The starting design is an antibody Fv, a VH and a VL domain, modelled against a peptidoglycan binding-like domain-containing protein from Sulfurovum sp. bin170.

Target sequence: MNETDFESLKLGCQGSMVLIAQKMLNSIGYQLEENGDFDIKMEQAVRDFQIDSNSLAVNGVIDSETMIAIDTAISLQKAS

Starting design: VH: EVQLVESGGGLVQPGGSLRLSCAASGFSVSNYAMHWVRQAPGKGLEWVASIVLKIDETSYADSVKGRFTISADTSKNTAYLQMNSLRAEDTAVYYCARRQYGRLKYWGQGTLVTVSS VL: DIQMTQSPSSLSASVGDRVTITCRASQSIYIPVAWYQQKPGKAPKLLIYSADKLESGVPSRFSGSRSGTDFTLTISSLQPEDFATYYCQQSDEYPYTFGQGTKVEIK

Predicted structure:
Amino acid sequence: MNETDFESLKLGCQGSMVLIAQKMLNSIGYQLEENGDFDIKMEQAVRDFQIDSNSLAVNGVIDSETMIAIDTAISLQKAS
Amino acid sequence: EVQLVESGGGLVQPGGSLRLSCAASGFSVSNYAMHWVRQAPGKGLEWVASIVLKIDETSYADSVKGRFTISADTSKNTAYLQMNSLRAEDTAVYYCARRQYGRLKYWGQGTLVTVSS
Amino acid sequence: DIQMTQSPSSLSASVGDRVTITCRASQSIYIPVAWYQQKPGKAPKLLIYSADKLESGVPSRFSGSRSGTDFTLTISSLQPEDFATYYCQQSDEYPYTFGQGTKVEIK
């Protein structure tokens, strides 16, 4: 079957997907520059999120599981 | 709902030992960073220690390194602070807190430790 | 280590007053400062979790701001329930550190 996976976002990545991730993380309480550049501050925020999330690897990399978890966290905040 | 309940505080002589417990409910201690923060009578907040079980990391304030040990028991969903070689300046209310997204969002009500002759 | 220098250490104010509390980090930080409110005999309560973002349920009269390493908590119109001690806190690196606190008292 198709081997296309979500392309992971990590330190040094740039572009619109990084910008989207920054906006998503900020909506749950981080304060990243929304500039589309995955920097050290963003890596730390991702590590902090992964520490506080069930069953995620803590590596500062946004893989598909981490992205889904961020989206879920946003949804749970709105449901409150 | 998230709740944290500290226990184990009391009166102890200098040089003594005490173990504080922080019983957690509404979440698993294996999934979140757990912290101890203390407050001496009439004074401000001082971070003491943290544990992140998920990655087996612990950290300590310089004032307690070598004397205090933070740990957790997932089967009891409880974090602990083992305090040895206690000094008068360790007298404080000890709070446990759970981090969420880099901040200490949930706090217990605290347990008082008095170190006095 | 990052030192958090908070000022003033205390202030007296009346209901309706605008109150400003300042916190300075000793170096650049990349996780914004949190602000806590503590009433006597109670645990601290998170007010602001990102320099300028309010925790859920916190009244809009509270606001925060950042300029470089200076962070400010403002209460635009002080209410009776706002008399408390306020702390800033950095979580950029261990050891996590708090400002020494600002006690807001009724005039």

Every structure here is predicted, and every effect on binding is computed from those models rather than measured. Numbering runs sequentially along each chain, and residues without a VH or VL label belong to the target.

The Fv sits across a patch of helices and loops. In CDR-H3, VH R99 forms a salt bridge with D48, while VH Y101 lies against target Y30 and F49. CDR-H1 meets D52 and N54, and CDR-H2 covers I51 and V58. The light chain rests on G29, Q31, Q44 and D48.

## Mutant 1: VH R99N

Asparagine replaces the CDR-H3 arginine that pairs with D48. In this model, the substitution appears to leave the Fv worse at binding. No reliable pose emerges, but a short, neutral side chain presumably cannot replace the salt bridge.

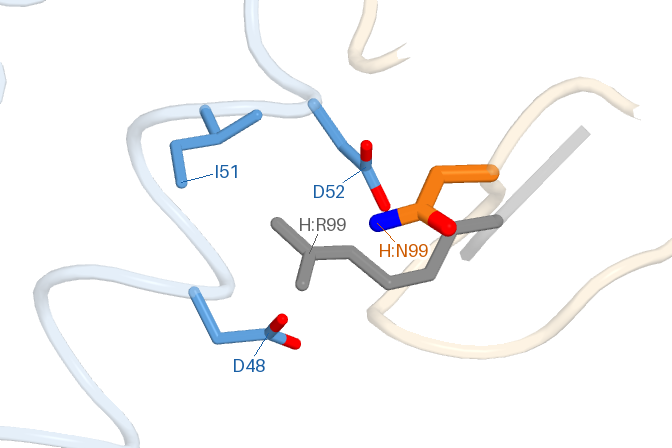
VH R99N beside target D48, I51 and D52, with the old side chain gray, the new one orange and target residues blue. These views use one predicted model apiece and draw its polar contacts as dashes; the description keeps to bonds found in a majority of the models.

## Mutant 2: VH V52I and VL P32W

VH V52 in CDR-H2 touches I51, and VL P32 in CDR-L1 touches Q31. With both enlarged, the binder is predicted to engage the target less tightly than the starting design does. Crowding is plausible, but the pose is uncertain and neither substitution can be singled out.

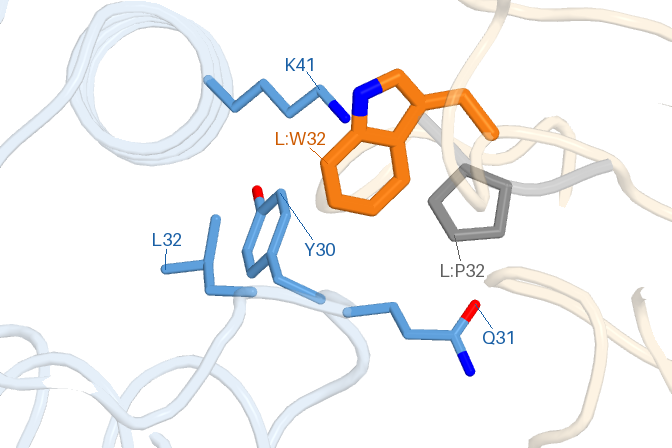
VL P32W, laid onto the earlier pose, with target Y30, Q31, L32 and K41.

## Mutant 3: VH R99Q and VH G102E

This pair changes the arginine bridging to D48 and a CDR-H3 glycine that grazes target Y30, D48 and D52. The prediction is looser binding, with no dependable pose. Removing a positive charge and adding a negative one probably suits the two aspartates poorly.

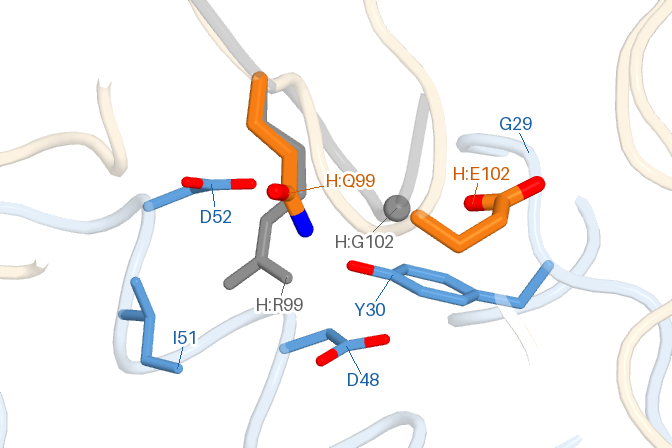
VH R99Q and VH G102E, laid onto the earlier pose, near target Y30, D48 and D52.

## Mutant 4: VH Y101N

VH Y101 leans on target Y30 and F49, and its backbone hydrogen-bonds to D52. Think of asparagine here as neutral for predicted binding, so the starting design stays. The ring contacts go, as does the one between VL Y30 and Q44. The backbone bond survives, which may be enough at this stage.

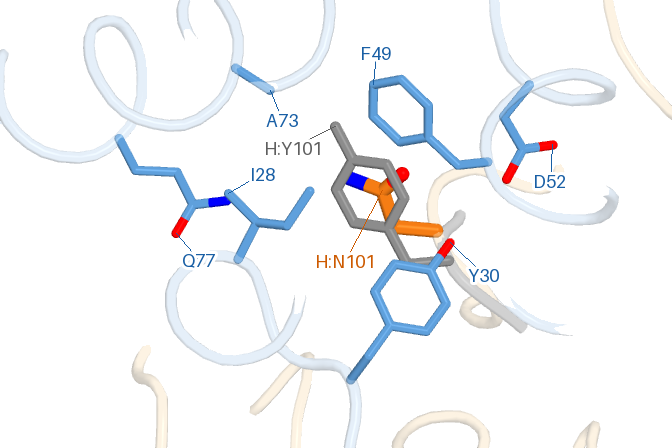
VH Y101N among target I28, Y30, F49, D52, A73 and Q77.

## Mutant 5: VL Y30I

This CDR-L1 tyrosine rests against Q44. With isoleucine, modelled binding is enhanced, and the mutant becomes the best design so far.

VL I30 nestles among Q31, L32, K41, Q44 and A45 and makes a backbone-to-backbone hydrogen bond with Q31. The backbone of VL D92 gains a bond to Q44, though VL P32 loses touch with Q31. The smaller, branched side chain probably lets the loop settle closer.

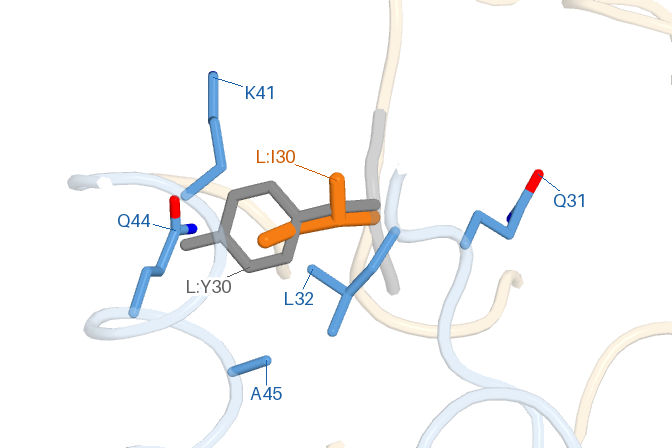
VL Y30I, with the old binder laid onto the new pose, near target Q31, L32, K41, Q44 and A45.

## Mutant 6: VH Y32R and VL I29A

VH Y32 in CDR-H1 now only brushes D52 and N54, and VL I29 in CDR-L1 hardly reaches Q31. By prediction, this variant should bind more tightly than the best design so far, and both substitutions are kept.

VH R32 lies against D52 and hydrogen-bonds to its backbone, while VL A29 makes no lasting contact. Other contacts shift: VH I55 gains I51, VH R99 loses a salt bridge to D52, and VL I30 loses its backbone bond. A positive charge near D52 may help, but the two substitutions are not tested separately.

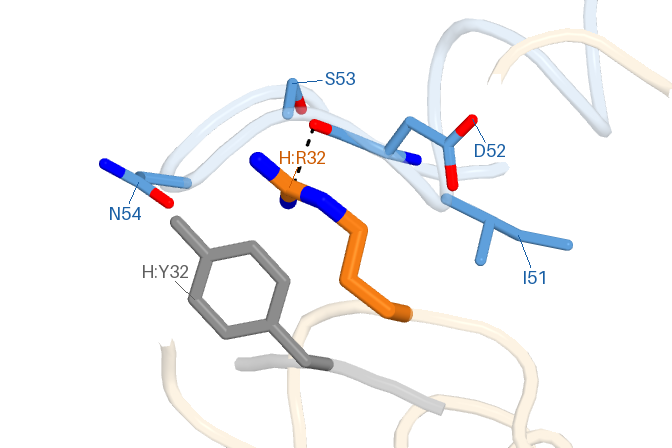
VH Y32R with target I51, D52, S53 and N54.

## Mutant 7: VH G102Y

VH G102 now hydrogen-bonds to D48 through its backbone. In the model, tyrosine leaves binding no better or worse, and it is not kept. It retains that bond, lies against target Y30 and D48, and bonds to the backbone of Q44. Extra contact alone seems insufficient here.

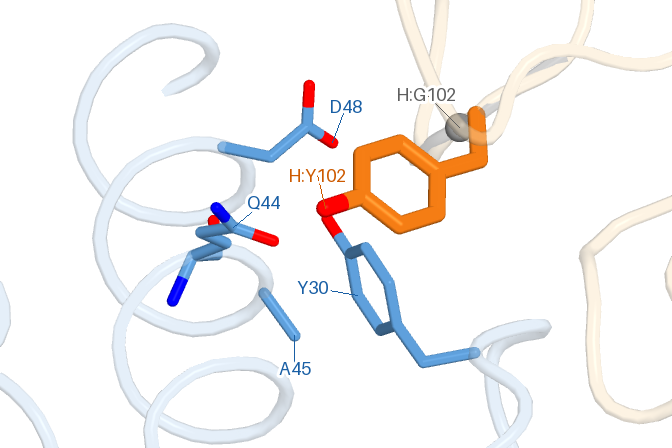
VH G102Y with target Y30, Q44, A45 and D48.

## Mutant 8: VL P32I and VL K53Y

VL P32 is back against Q31 in the current model, and VL K53 in CDR-L2 skims N26 and G29. The binder bearing both substitutions is predicted to hold the target far less tightly than the best design so far.

VL Y53 touches S27 and bonds to the backbone of N26, but VL I32 only grazes target Y30, and VL I30 loses Q31. The proline may help shape CDR-L1, although either substitution could be responsible.

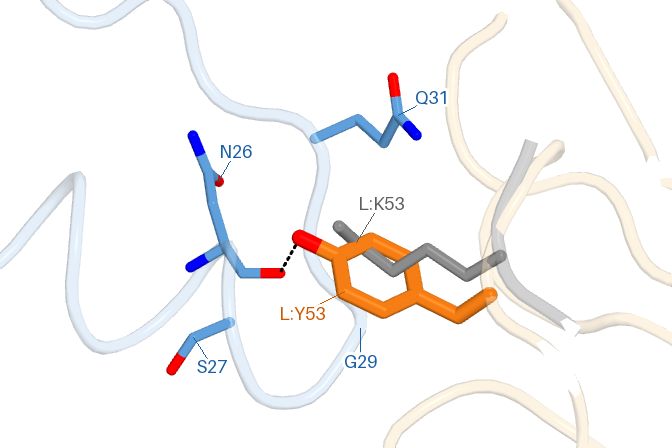
VL K53Y with target N26, S27, G29 and Q31.

## Mutant 9: VH R32Q

Glutamine replaces the arginine that presses on D52 and bonds to its backbone. The computed result is looser binding. VH Q32 keeps the hydrogen bond but loses the packing, suggesting that arginine's length or charge matters beside this aspartate.

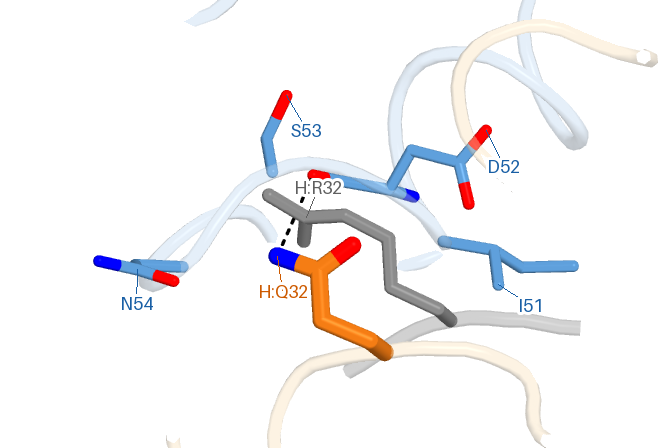
VH R32Q with target I51, D52, S53 and N54.

## Mutant 10: VH R32Q and VL P32R

The same substitution beside D52 now comes with arginine in place of the proline touching Q31. Think of the pair as a predicted downgrade.

VH Q32 bonds to N54 instead, while VL R32 meets target Y30 and forms a salt bridge with D48. Since VH R32Q is unfavorable alone, the effect of VL P32R is unclear, but its new bridge does not rescue the mutant.

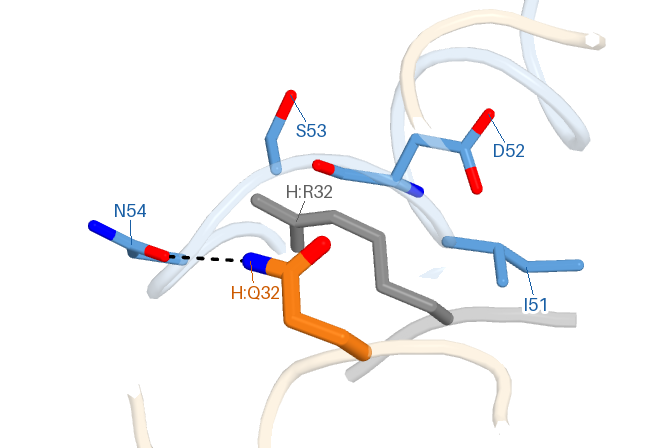
VH R32Q in the double mutant, with target I51, D52, S53 and N54.

## Mutant 11: VH K54A and VL S50R

VH K54 in CDR-H2 hydrogen-bonds to the backbones of Q50, I51 and S53, and VL S50 in CDR-L2 sits against G29. Modelled binding is greatly diminished, and no trustworthy pose remains. Alanine cannot make the lysine's bonds, and arginine may be too large beside G29; either could explain the drop.

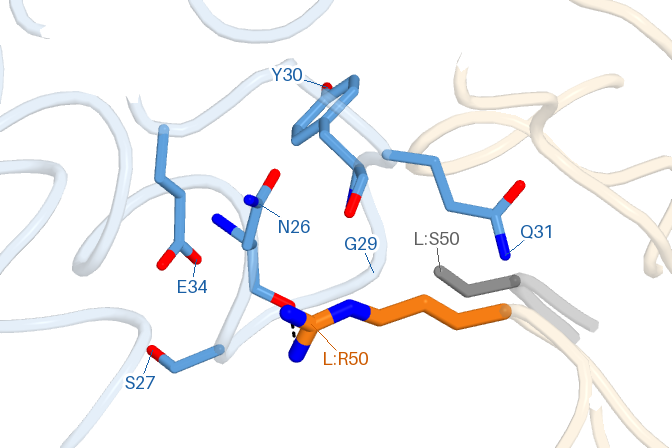
VL S50R with target N26, S27, G29, Y30 and Q31.

## Mutant 12: VH G102R

Arginine replaces the glycine whose backbone bonds to D48. This variant is expected to bind far more tightly than the best design so far, and it is carried forward.

VH R102 forms a salt bridge with D48 and lies along target Y30 and A45. VH R99 gains packing against D48 and regains its bridge to D52, while VH Y101 reaches A73. Tyrosine added contacts here without benefit, and glutamate was part of a poorer mutant, so positive charge is the likely difference.

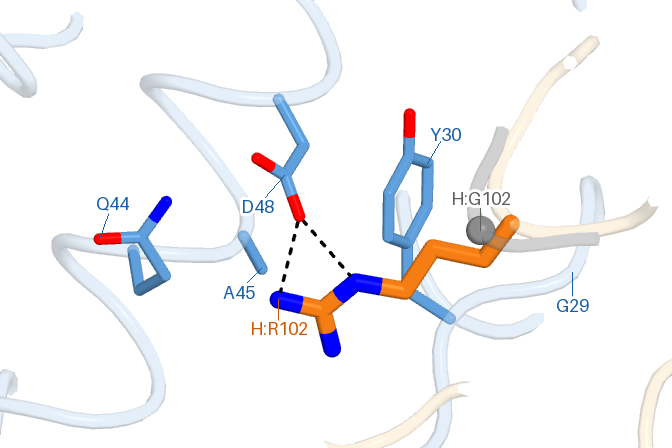
VH G102R with target G29, Y30, Q44, A45 and D48.

## Mutant 13: VH N31V

VH N31 in CDR-H1 rests against N54. In this model, valine appears to make the Fv a worse binder. It only brushes I51, S53 and N54, so a polar side chain may fit this edge better.

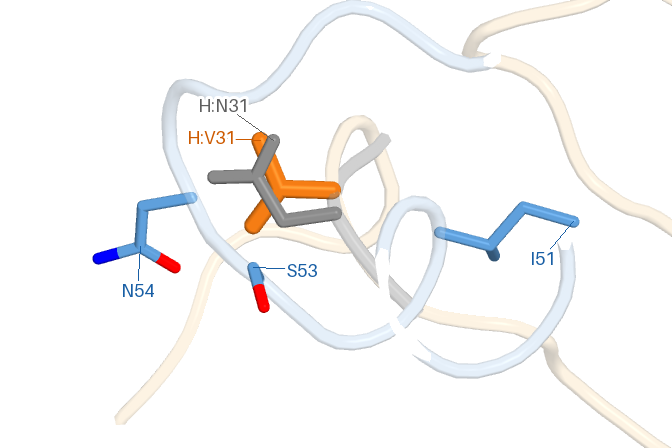
VH N31V with target I51, S53 and N54.

## Mutant 14: VL S28I

This CDR-L1 serine scarcely touches K41. The binder bearing isoleucine is predicted to engage far less tightly than the best design so far.

VL I28 has no stable target contact. VL I30 gains contacts nearby, while VH R99 loses its packing against D48 and VH Y101 loses target I28 and Y30. The whole Fv may shift, but the local contacts do not explain so large a loss.

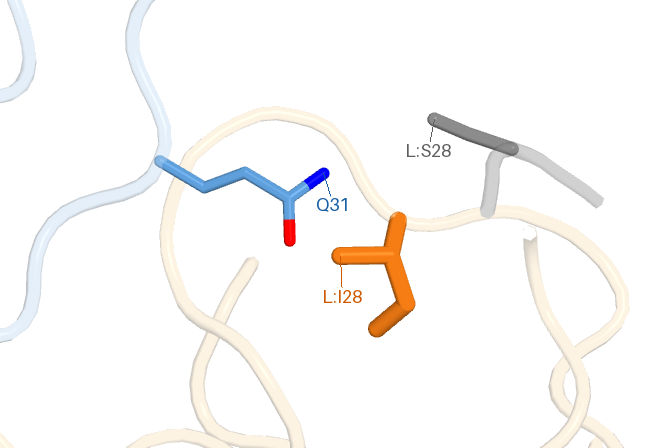
VL S28I, with the old binder laid onto the new pose, near target Q31.

## Mutant 15: VH Y101K

By now VH Y101 contacts target I28, Y30, F49, D52 and A73. With lysine, the prediction is looser binding. Only the contact with target Y30 and the backbone bond to D52 remain at this position. The ring is more fully surrounded than when asparagine was tolerated, which may be why replacing it now has a cost.

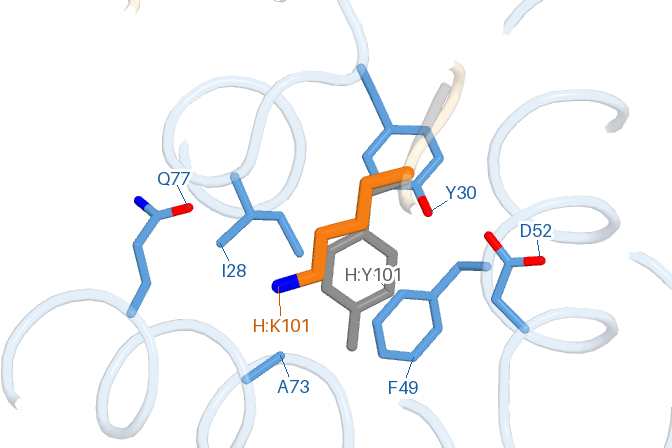
VH Y101K among target I28, Y30, F49, D52, A73 and Q77.

## Mutant 16: VH Y101E and VL K53T

Glutamate replaces that same well-surrounded tyrosine, and threonine replaces the lysine now touching S27. Think of this as a large downgrade in predicted binding.

VH E101 keeps only its backbone bond to D52, and VL T53 makes no steady contact. An acid near D52 and a hydrophobic patch is probably unfavorable, though the light-chain substitution may contribute.

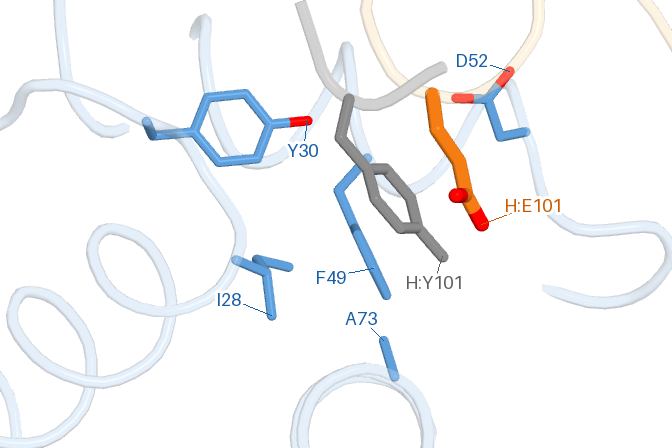
VH Y101E among target I28, Y30, F49, D52 and A73.

## What this target wants

The best design overall is mutant 12, carrying VH Y32R, VH G102R, VL I29A and VL Y30I. It is predicted to bind far better than the starting design, with a confidently modelled interface.

Final design: VH: EVQLVESGGGLVQPGGSLRLSCAASGFSVSNRAMHWVRQAPGKGLEWVASIVLKIDETSYADSVKGRFTISADTSKNTAYLQMNSLRAEDTAVYYCARRQYRRLKYWGQGTLVTVSS VL: DIQMTQSPSSLSASVGDRVTITCRASQSAIIPVAWYQQKPGKAPKLLIYSADKLESGVPSRFSGSRSGTDFTLTISSLQPEDFATYYCQQSDEYPYTFGQGTKVEIK

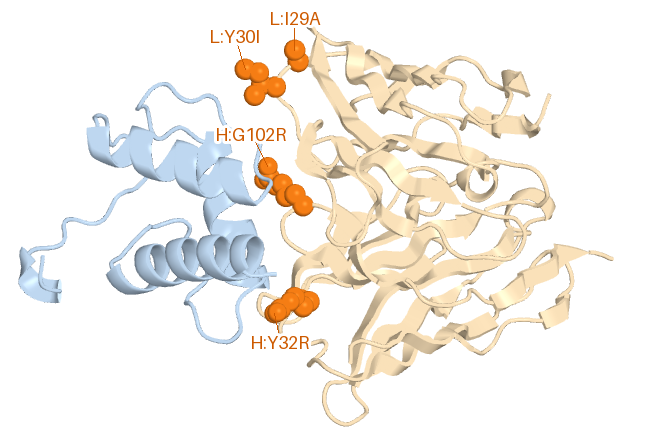
The final complex, with the target pale blue, the binder pale orange and side chains that differ from the start as orange spheres.

Above all, the predictions favor positive charge around target D48 and D52. VH R99 bridges to both, VH R102 bridges to D48, and VH R32 lies against D52. Beside them, the models prefer tyrosine at VH 101 to cover target I28, Y30, F49 and A73, and a compact hydrophobic residue at VL 30, next to Q31. At the edge, they favor asparagine at VH 31 and, less certainly, lysine at VH 54 to bond with the target's backbone.

The predictions argue against swapping the arginines for shorter neutral residues, placing a charge at VH 101, or adding acids near the aspartates. VL S28 is best left alone despite its slight contact, and probably VL P32 too, although it was only changed in pairs. Added contacts do not by themselves improve predicted binding: the largest gain comes where the new side chain also complements the target's charge.